# A nanobody against an AraC-like ligand binding domain

The target, from an Acinetobacter AraC-like ligand binding domain-containing protein: MQESANYLHFKELGGLELLKAQFQRKQFSKHAHEGYCIGVIEDGAQSFYRSGKLHIAPKGDIILVNADEIHTGSSAVETGWKYRAIYPTPEMILDLSRDFFTTKNAVPWFSDAVIHDLGLARQLVFLFDLFEQGEDTLLKESLYLTTLARLIYCYGRAKLSPINTPEMRKKLN

The starting nanobody: EVQLVESGGGLVQAGESLRLSCAASGSVEGVWFMGWYRQPPGKQREGVAAIFFTSRTKYAESVKGRFAISKANAKNTVYLQMNSLRPEDTAVYYCKVLEWYTEYWGQGTQVTVSS

Predicted structure:
């Protein structure tokens, strides 16, 4: 199995990144990144630590890592894993998060690291396909925002955003 | 199955207004996206405006400030108010809806803007 990773960058979506990757023996030590990771396992199974626990995501499951959250990544099976994921930053989703939380500068925190939700997983796969192949910008933007809203509504909890710093409060006032 | 009925097209002079409507019927409970697209003569179809989620809207840059999309929830009807029309707005206008993952298109309505 050949390992690969391909990143796509979408200026029309505020610089959103999409990863399309497959790995077998690759291991990711503890790390964090600015954006959330919202992904779907499309083949194989992934193992990862998040929030002090080991999680296993088989094919068809959604993986979630919070912004700036320390996590790992490795294969849960000998054949590896294949997935696609997007990395929205807290800033990218802040306005949308205001629809769901009473604290104005709150962003979502996803307590579940692996969720089994076939409908939402299909919606994410459709979204990823639109990002890679679709030319319909209105539909891409609409589905992206709708999918984030559904994820936040169903699985998100309020968390104080890093954007809620003293510097950021001055800008928002 | 979703059925779409488009209306409101016609011939107008530059600077005038038209209002298009698209009524969706049938299995409409899963409809989450309604949009207007247009195909100018000799060109590919392009997006114009969409309304999705609860009431969020998006517009193509070429029509911002001139066109407005709105929805009548009780009728599952979307409207496109087209103001300050220009000859380059001449096209067949199509309604598109998504019921879950399935796309439905109207048959189109002609808009012709003469100078």
């Amino acid at each position: 199995m050949q390992e690969s990773a391909n990143y796509l960058h979408f200026k029309e979506l505020g610089g959103l990144e999409l990863l399309k990757a497959q790995f077998q023996r690759k291991q990711f030590s503890k790390h964090a990144h600015e954006g959330y990771c919202i992904g779907v396992i499309e083949d194989g199974a992934q193992s990862f630590y998040r929030s002090g626990k080991l999680h296993i995501a088989p094919k068809g499951d959604i993986i979630l890592v919070n912004a700036d959250e320390i996590h790992t990544g490795s294969s849960a099976v000998e054949t590896g894993w294949k997935y696609r994921a997007i990395y929205p930053t807290p800033e990218m989703i802040l306005d949308l998060s205001r629809d769901f939380f009473t604290t104005k500068n709150a962003v979502p925190w996803f307590s579940d690291a692996v969720i089994h939700d076939l409908g939402l997983a299909r919606q994410l796969v459709f979204l990823f396909d639109l990002f890679e192949q679709g030319e319909d910008t209105l539909l891409k933007e609409s589905l992206y925002l709708t999918t984030l809203a559904r994820l936040i509504y169903c699985y998100g909890r309020a968390k104080l955003s890093p954007i809620n710093t003293p510097e950021m409060r001055k800008k928002l006032n | 199955e979703v059925q779409l009925v488009e209306s409101g097209g016609g011939l107008v002079q530059a600077g005038e207004s038209l209002r298009l409507s698209c009524a969706a019927s049938g299995s409409v409970e899963g409809v989450w996206f309604m949009g207007w697209y247009r195909q100018p003569p000799g060109k590919q179809r392009e997006g114009v405006a969409a309304i999705f989620f609860t009431s969020r809207t998006k517009y193509a840059e070429s029509v911002k400030g001139r066109f407005a999309i709105s929805k009548a929830n009780a009728k599952n009807t979307v409207y496109l108010q087209m103001n300050s029309l220009r000859p380059e707005d001449t096209a067949v206008y199509y309604c598109k809806v998504l019921e879950w993952y399935t796309e439905y298109w109207g048959q189109g309505t002609q808009v012709t803007v003469s100078s």

The site was largely helical, with hydrophobic target residues (F100, F126, L138, L139, L143, L145) alongside acidic ones (D99, D136, E141). The nanobody, numbered sequentially, met it with all three CDRs and framework Y37. All structures and outcomes here are computed predictions, not assay results.

## A50Y/R56I

A50Y/R56I was predicted to diminish binding greatly, and no reliable pose emerged. In the binder's CDR2, A50 had touched target L138 and R56 had formed a salt bridge with D99. Tyrosine may have crowded the first contact, while isoleucine could not supply the second.

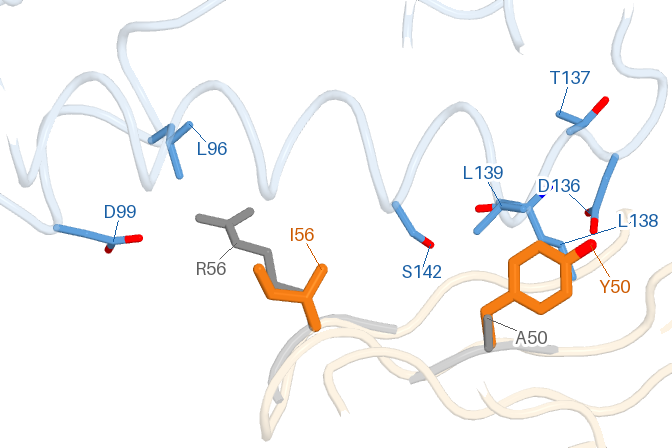
A50Y/R56I overlaid on the earlier pose near target L138 and D99, with old side chains gray, new ones orange and target residues blue. Here and below, any dashes link polar atoms that lie close in one sampled model; the description keeps to bonds found in a majority of the models.

## F53K/L98F

Predicted binding also diminished sharply with F53K/L98F. Binder F53 (CDR2) had rested on target F100 and A149, and L98 (CDR3) on F126 and L139. Charge at one greasy contact or bulk at the other could explain why the complex became uncertain.

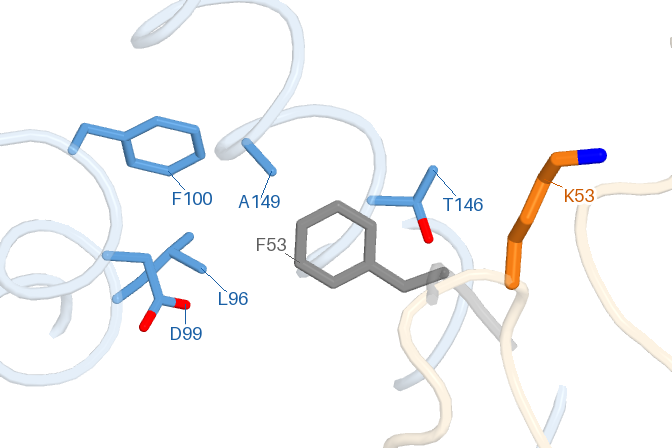
F53K overlaid on the earlier pose near target F100 and A149.

## F33K/Y101F

F33K/Y101F was predicted to diminish binding severely, leaving no dependable model. Binder F33 (CDR1) had lain against target L139 and S142, and Y101 (CDR3) against Q123 and F126. Burying lysine seemed the likelier cost, since Y101F removed only a hydroxyl.

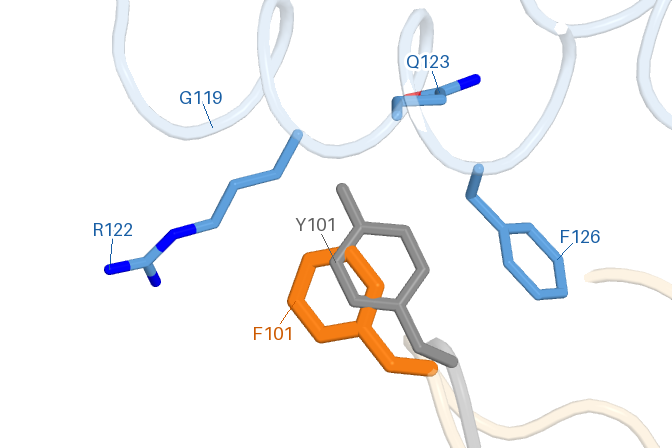
Y101F overlaid on the earlier pose near target Q123 and F126.

## A50P/Y59L

With A50P/Y59L, modelled binding diminished greatly. Binder A50 had contacted target L138, which Y59 only grazed. Proline may have distorted the strand leading into CDR2, but no trustworthy pose showed this.

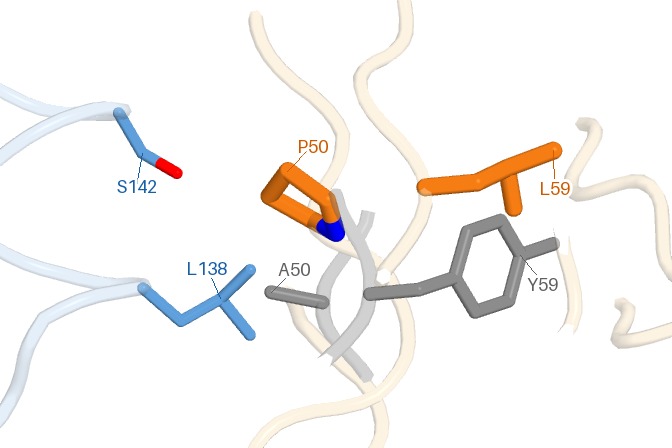
A50P/Y59L near target L138 and S142.

## F33E/Y101N

F33E/Y101N was predicted to diminish binding steeply, and the binder could not be placed reliably. Polar groups replaced rings that had covered target L139 and F126, presumably weakening both hydrophobic contacts.

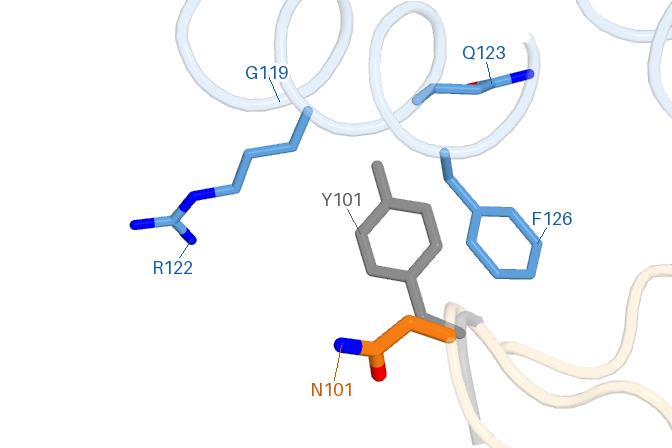
Y101N overlaid on the earlier pose near target Q123 and F126.

## W100D/Y101F

W100D/Y101F was predicted to boost binding and became the running best. Binder F101 kept tyrosine's contacts with target Q123 and F126, while neither tryptophan nor aspartate at CDR3 position 100 touched the target consistently. The contacts did not explain the gain, but it cast further suspicion on F33K in the earlier pairing.

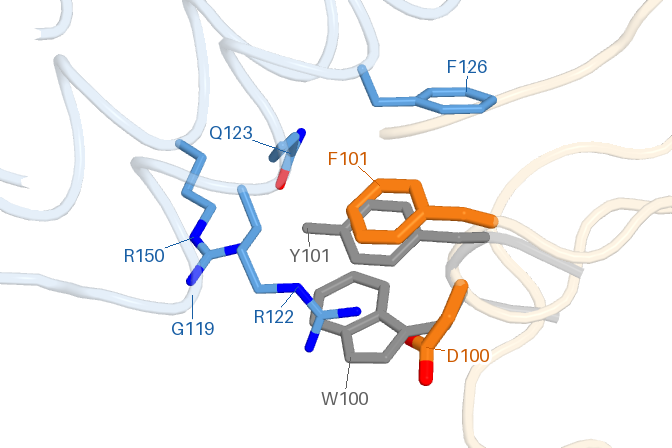
W100D/Y101F near target R122, Q123 and F126.

## F53H/R56G

F53H/R56G left predicted binding about unchanged and was not kept. Binder position 53 traded target A149 for T146. Glycine gave up R56's contact with L96 and its salt bridges to D95 and D99, suggesting that these were dispensable unless histidine compensated.

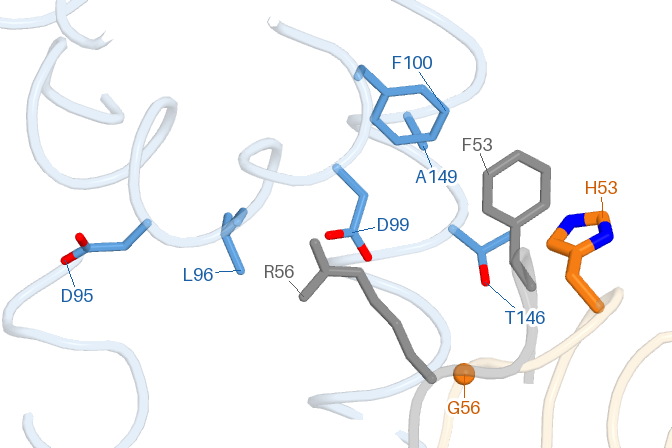
F53H/R56G near target D95, D99, T146 and A149.

## F52T/K58E

These CDR2 substitutions, F52T/K58E, were predicted to diminish binding. Binder F52 had covered target S142 and L145, whereas threonine only brushed S142 and T146. E58 reached L145 but lay near target E141, which K58 had touched, probably causing repulsion. Binder W32 (CDR1) also lost L139 and S142.

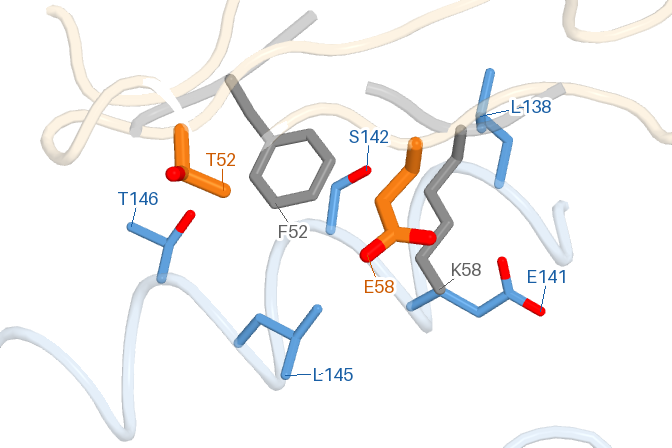
F52T/K58E near target E141, S142 and L145.

## K96Y/F101Y

A large drop in predicted binding followed K96Y/F101Y. The salt bridge from binder K96 (CDR3) to target D136 vanished and the pose shifted: Y101 left Q123 and F126 for G119, and W32 left L139, S142 and L143 for R150. Since the starting design had accommodated Y101, losing the lysine was the likelier cause.

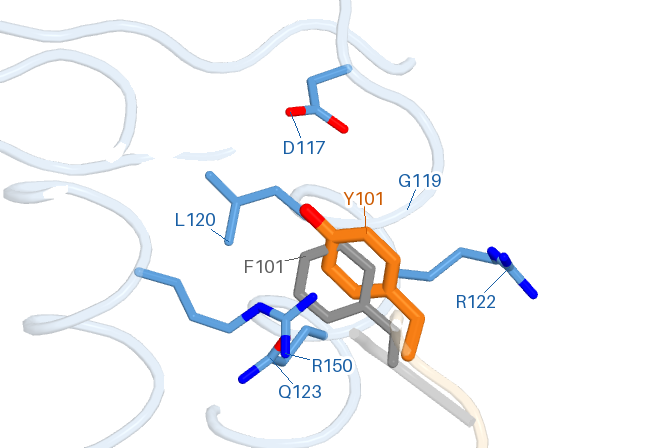
F101Y near target G119, R122 and Q123, with the old binder overlaid on the new pose.

## F53K/S55G

F53K/S55G was predicted to diminish binding greatly. Lysine lost binder F53's contact with target A149, while position 55 stayed unengaged. Binder D100 gained a salt bridge to R122, but W32 lost L139, S142 and T146. Both designs containing F53K had now fared badly, suggesting that lysine suited this nonpolar patch poorly.

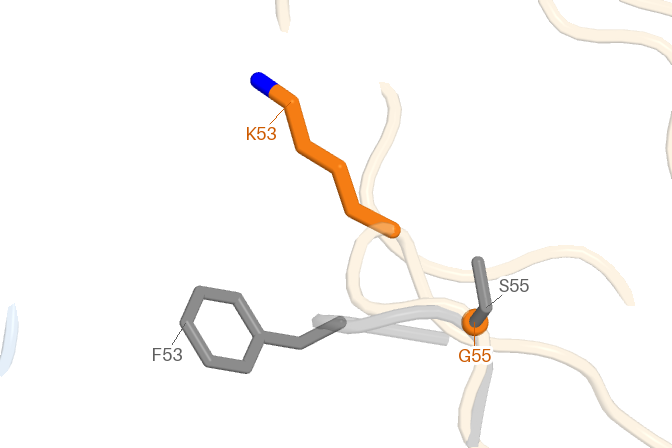
F53K/S55G with the old binder overlaid on the new pose and no target residue near enough to draw.

## F33E/F101N

Modelled binding diminished sharply with F33E/F101N, and no credible pose remained. As before, the rings against target L139 and F126 were removed together, so their contributions could not be separated.

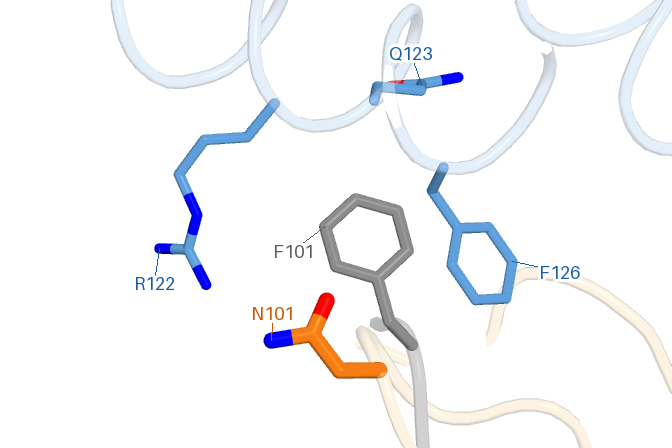
F101N overlaid on the earlier pose near target Q123 and F126.

## A50M/F52N

A50M/F52N was predicted to diminish binding. Methionine extended binder position 50's reach from target L138 to L139 and S142, while N52 exchanged packing on S142 and L145 for a hydrogen bond to T146. Binder W32 lost L139, S142 and T146. The new contacts apparently did not repay the lost aromatic packing.

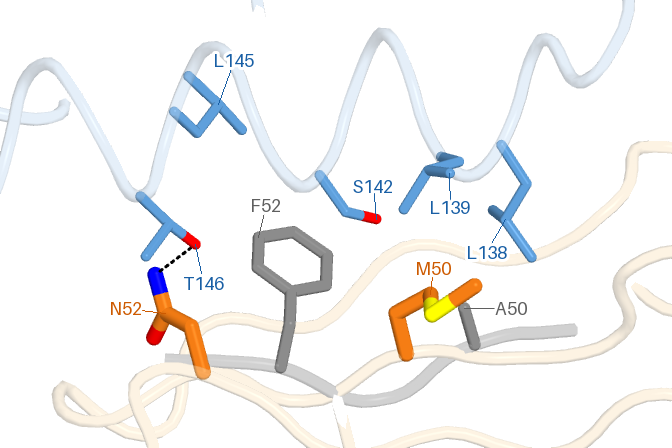
A50M/F52N near target L138, L139, L145 and T146.

## T54L/K58L

T54L/K58L boosted predicted binding and became the running best. In CDR2, binder T54 had made no lasting contact, but leucine reached target F100. L58 retained lysine's contact with E141 and added S142. Both plausibly buried more nonpolar surface, and a positive charge beside E141 appeared unnecessary.

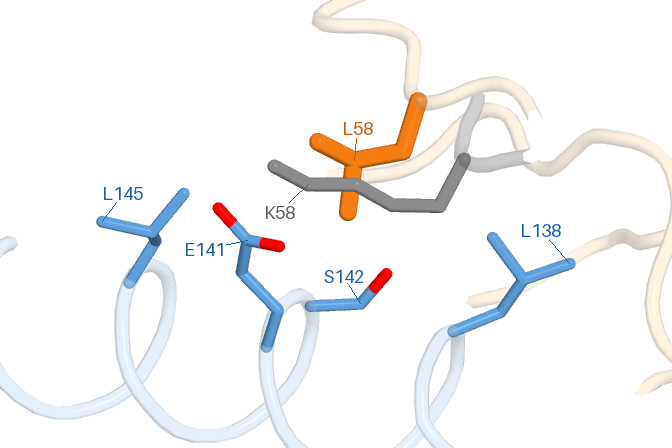
K58L near target E141, S142 and L145.

## W32L/F52I

W32L/F52I was predicted to boost binding and was carried forward. Binder L32 kept target L143 and gained Q123, giving up tryptophan's contacts with L139, S142 and T146. I52 preserved the packing on S142 and L145. Binder F33 gained L138 and L143, L98 moved from L139 to L143, and F53 lost T146. The smaller hydrophobic side chains may have let their neighbors settle more snugly.

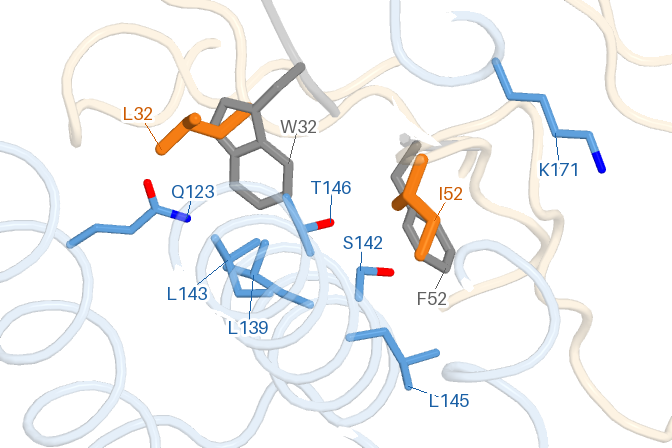
W32L/F52I near target Q123, S142, L143 and L145.

## A50W/F53L

A50W/F53L was predicted to diminish binding drastically, with no convincing pose. Tryptophan probably overfilled binder A50's space beside target L138, although leucine may also have covered F100, A149 and L172 less well than F53 had.

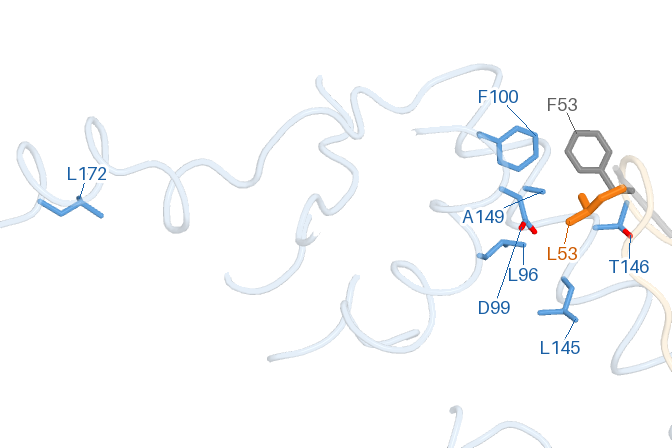
F53L overlaid on the earlier pose near target F100, A149 and L172.

## F33W/R56K

Predicted binding diminished with F33W/R56K. Binder W33 kept target L138 and L139 and hydrogen-bonded to S142, but lost L143. K56 touched D99 and F100 without arginine's salt bridges. Binder L32 and I52 lost contacts, and E103 approached the like-charged D136. Because the R56G design had lost those bridges without a net penalty, the larger ring was the more plausible cause.

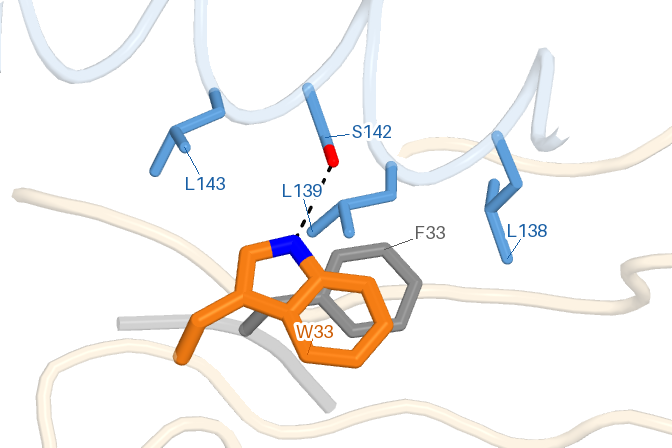
F33W near target L138, L139, S142 and L143.

## The final design

The best design carried W32L/F52I/T54L/K58L/W100D/Y101F: EVQLVESGGGLVQAGESLRLSCAASGSVEGVLFMGWYRQPPGKQREGVAAIIFLSRTLYAESVKGRFAISKANAKNTVYLQMNSLRPEDTAVYYCKVLEDFTEYWGQGTQVTVSS

These substitutions were predicted to boost binding greatly over the start. In the confidently modelled interface, binder D100 formed a salt bridge with target R122, and L54 lay against D99 and L172.

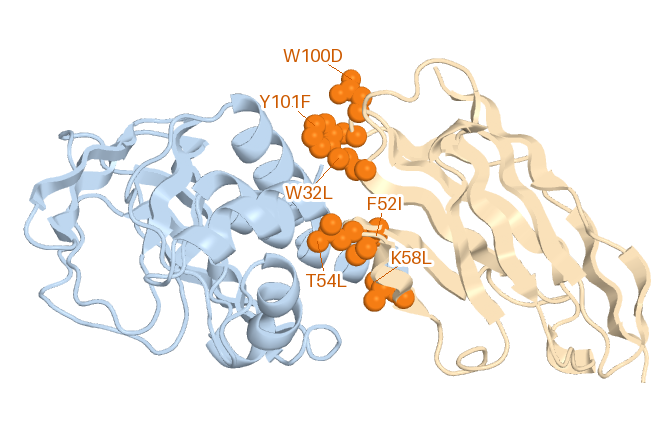
The final complex, with the target pale blue, the binder pale orange and substituted side chains as orange spheres.

## What the target wants

Substitutions came in pairs, so preferences at single positions remain inferences. The predictions favored a closely fitted hydrophobic center: binder F33 against target L138, L139 and L143, a small A50 beside L138, and aliphatic L32, I52, L58 and L98 along the same helix. Around it, they favored rings at binder 53, near target F100 and A149, and at 101, against F126, with leucine at 54.

Among polar contacts, the predictions supported keeping binder K96 paired with target D136, which Y37 also hydrogen-bonded. D100 suited target R122, while R56's salt bridges seemed more negotiable. They disfavored charge or extra bulk at binder 33, larger residues or proline at 50, small polar residues at 52, lysine at 53 and an acid at 58 beside target E141.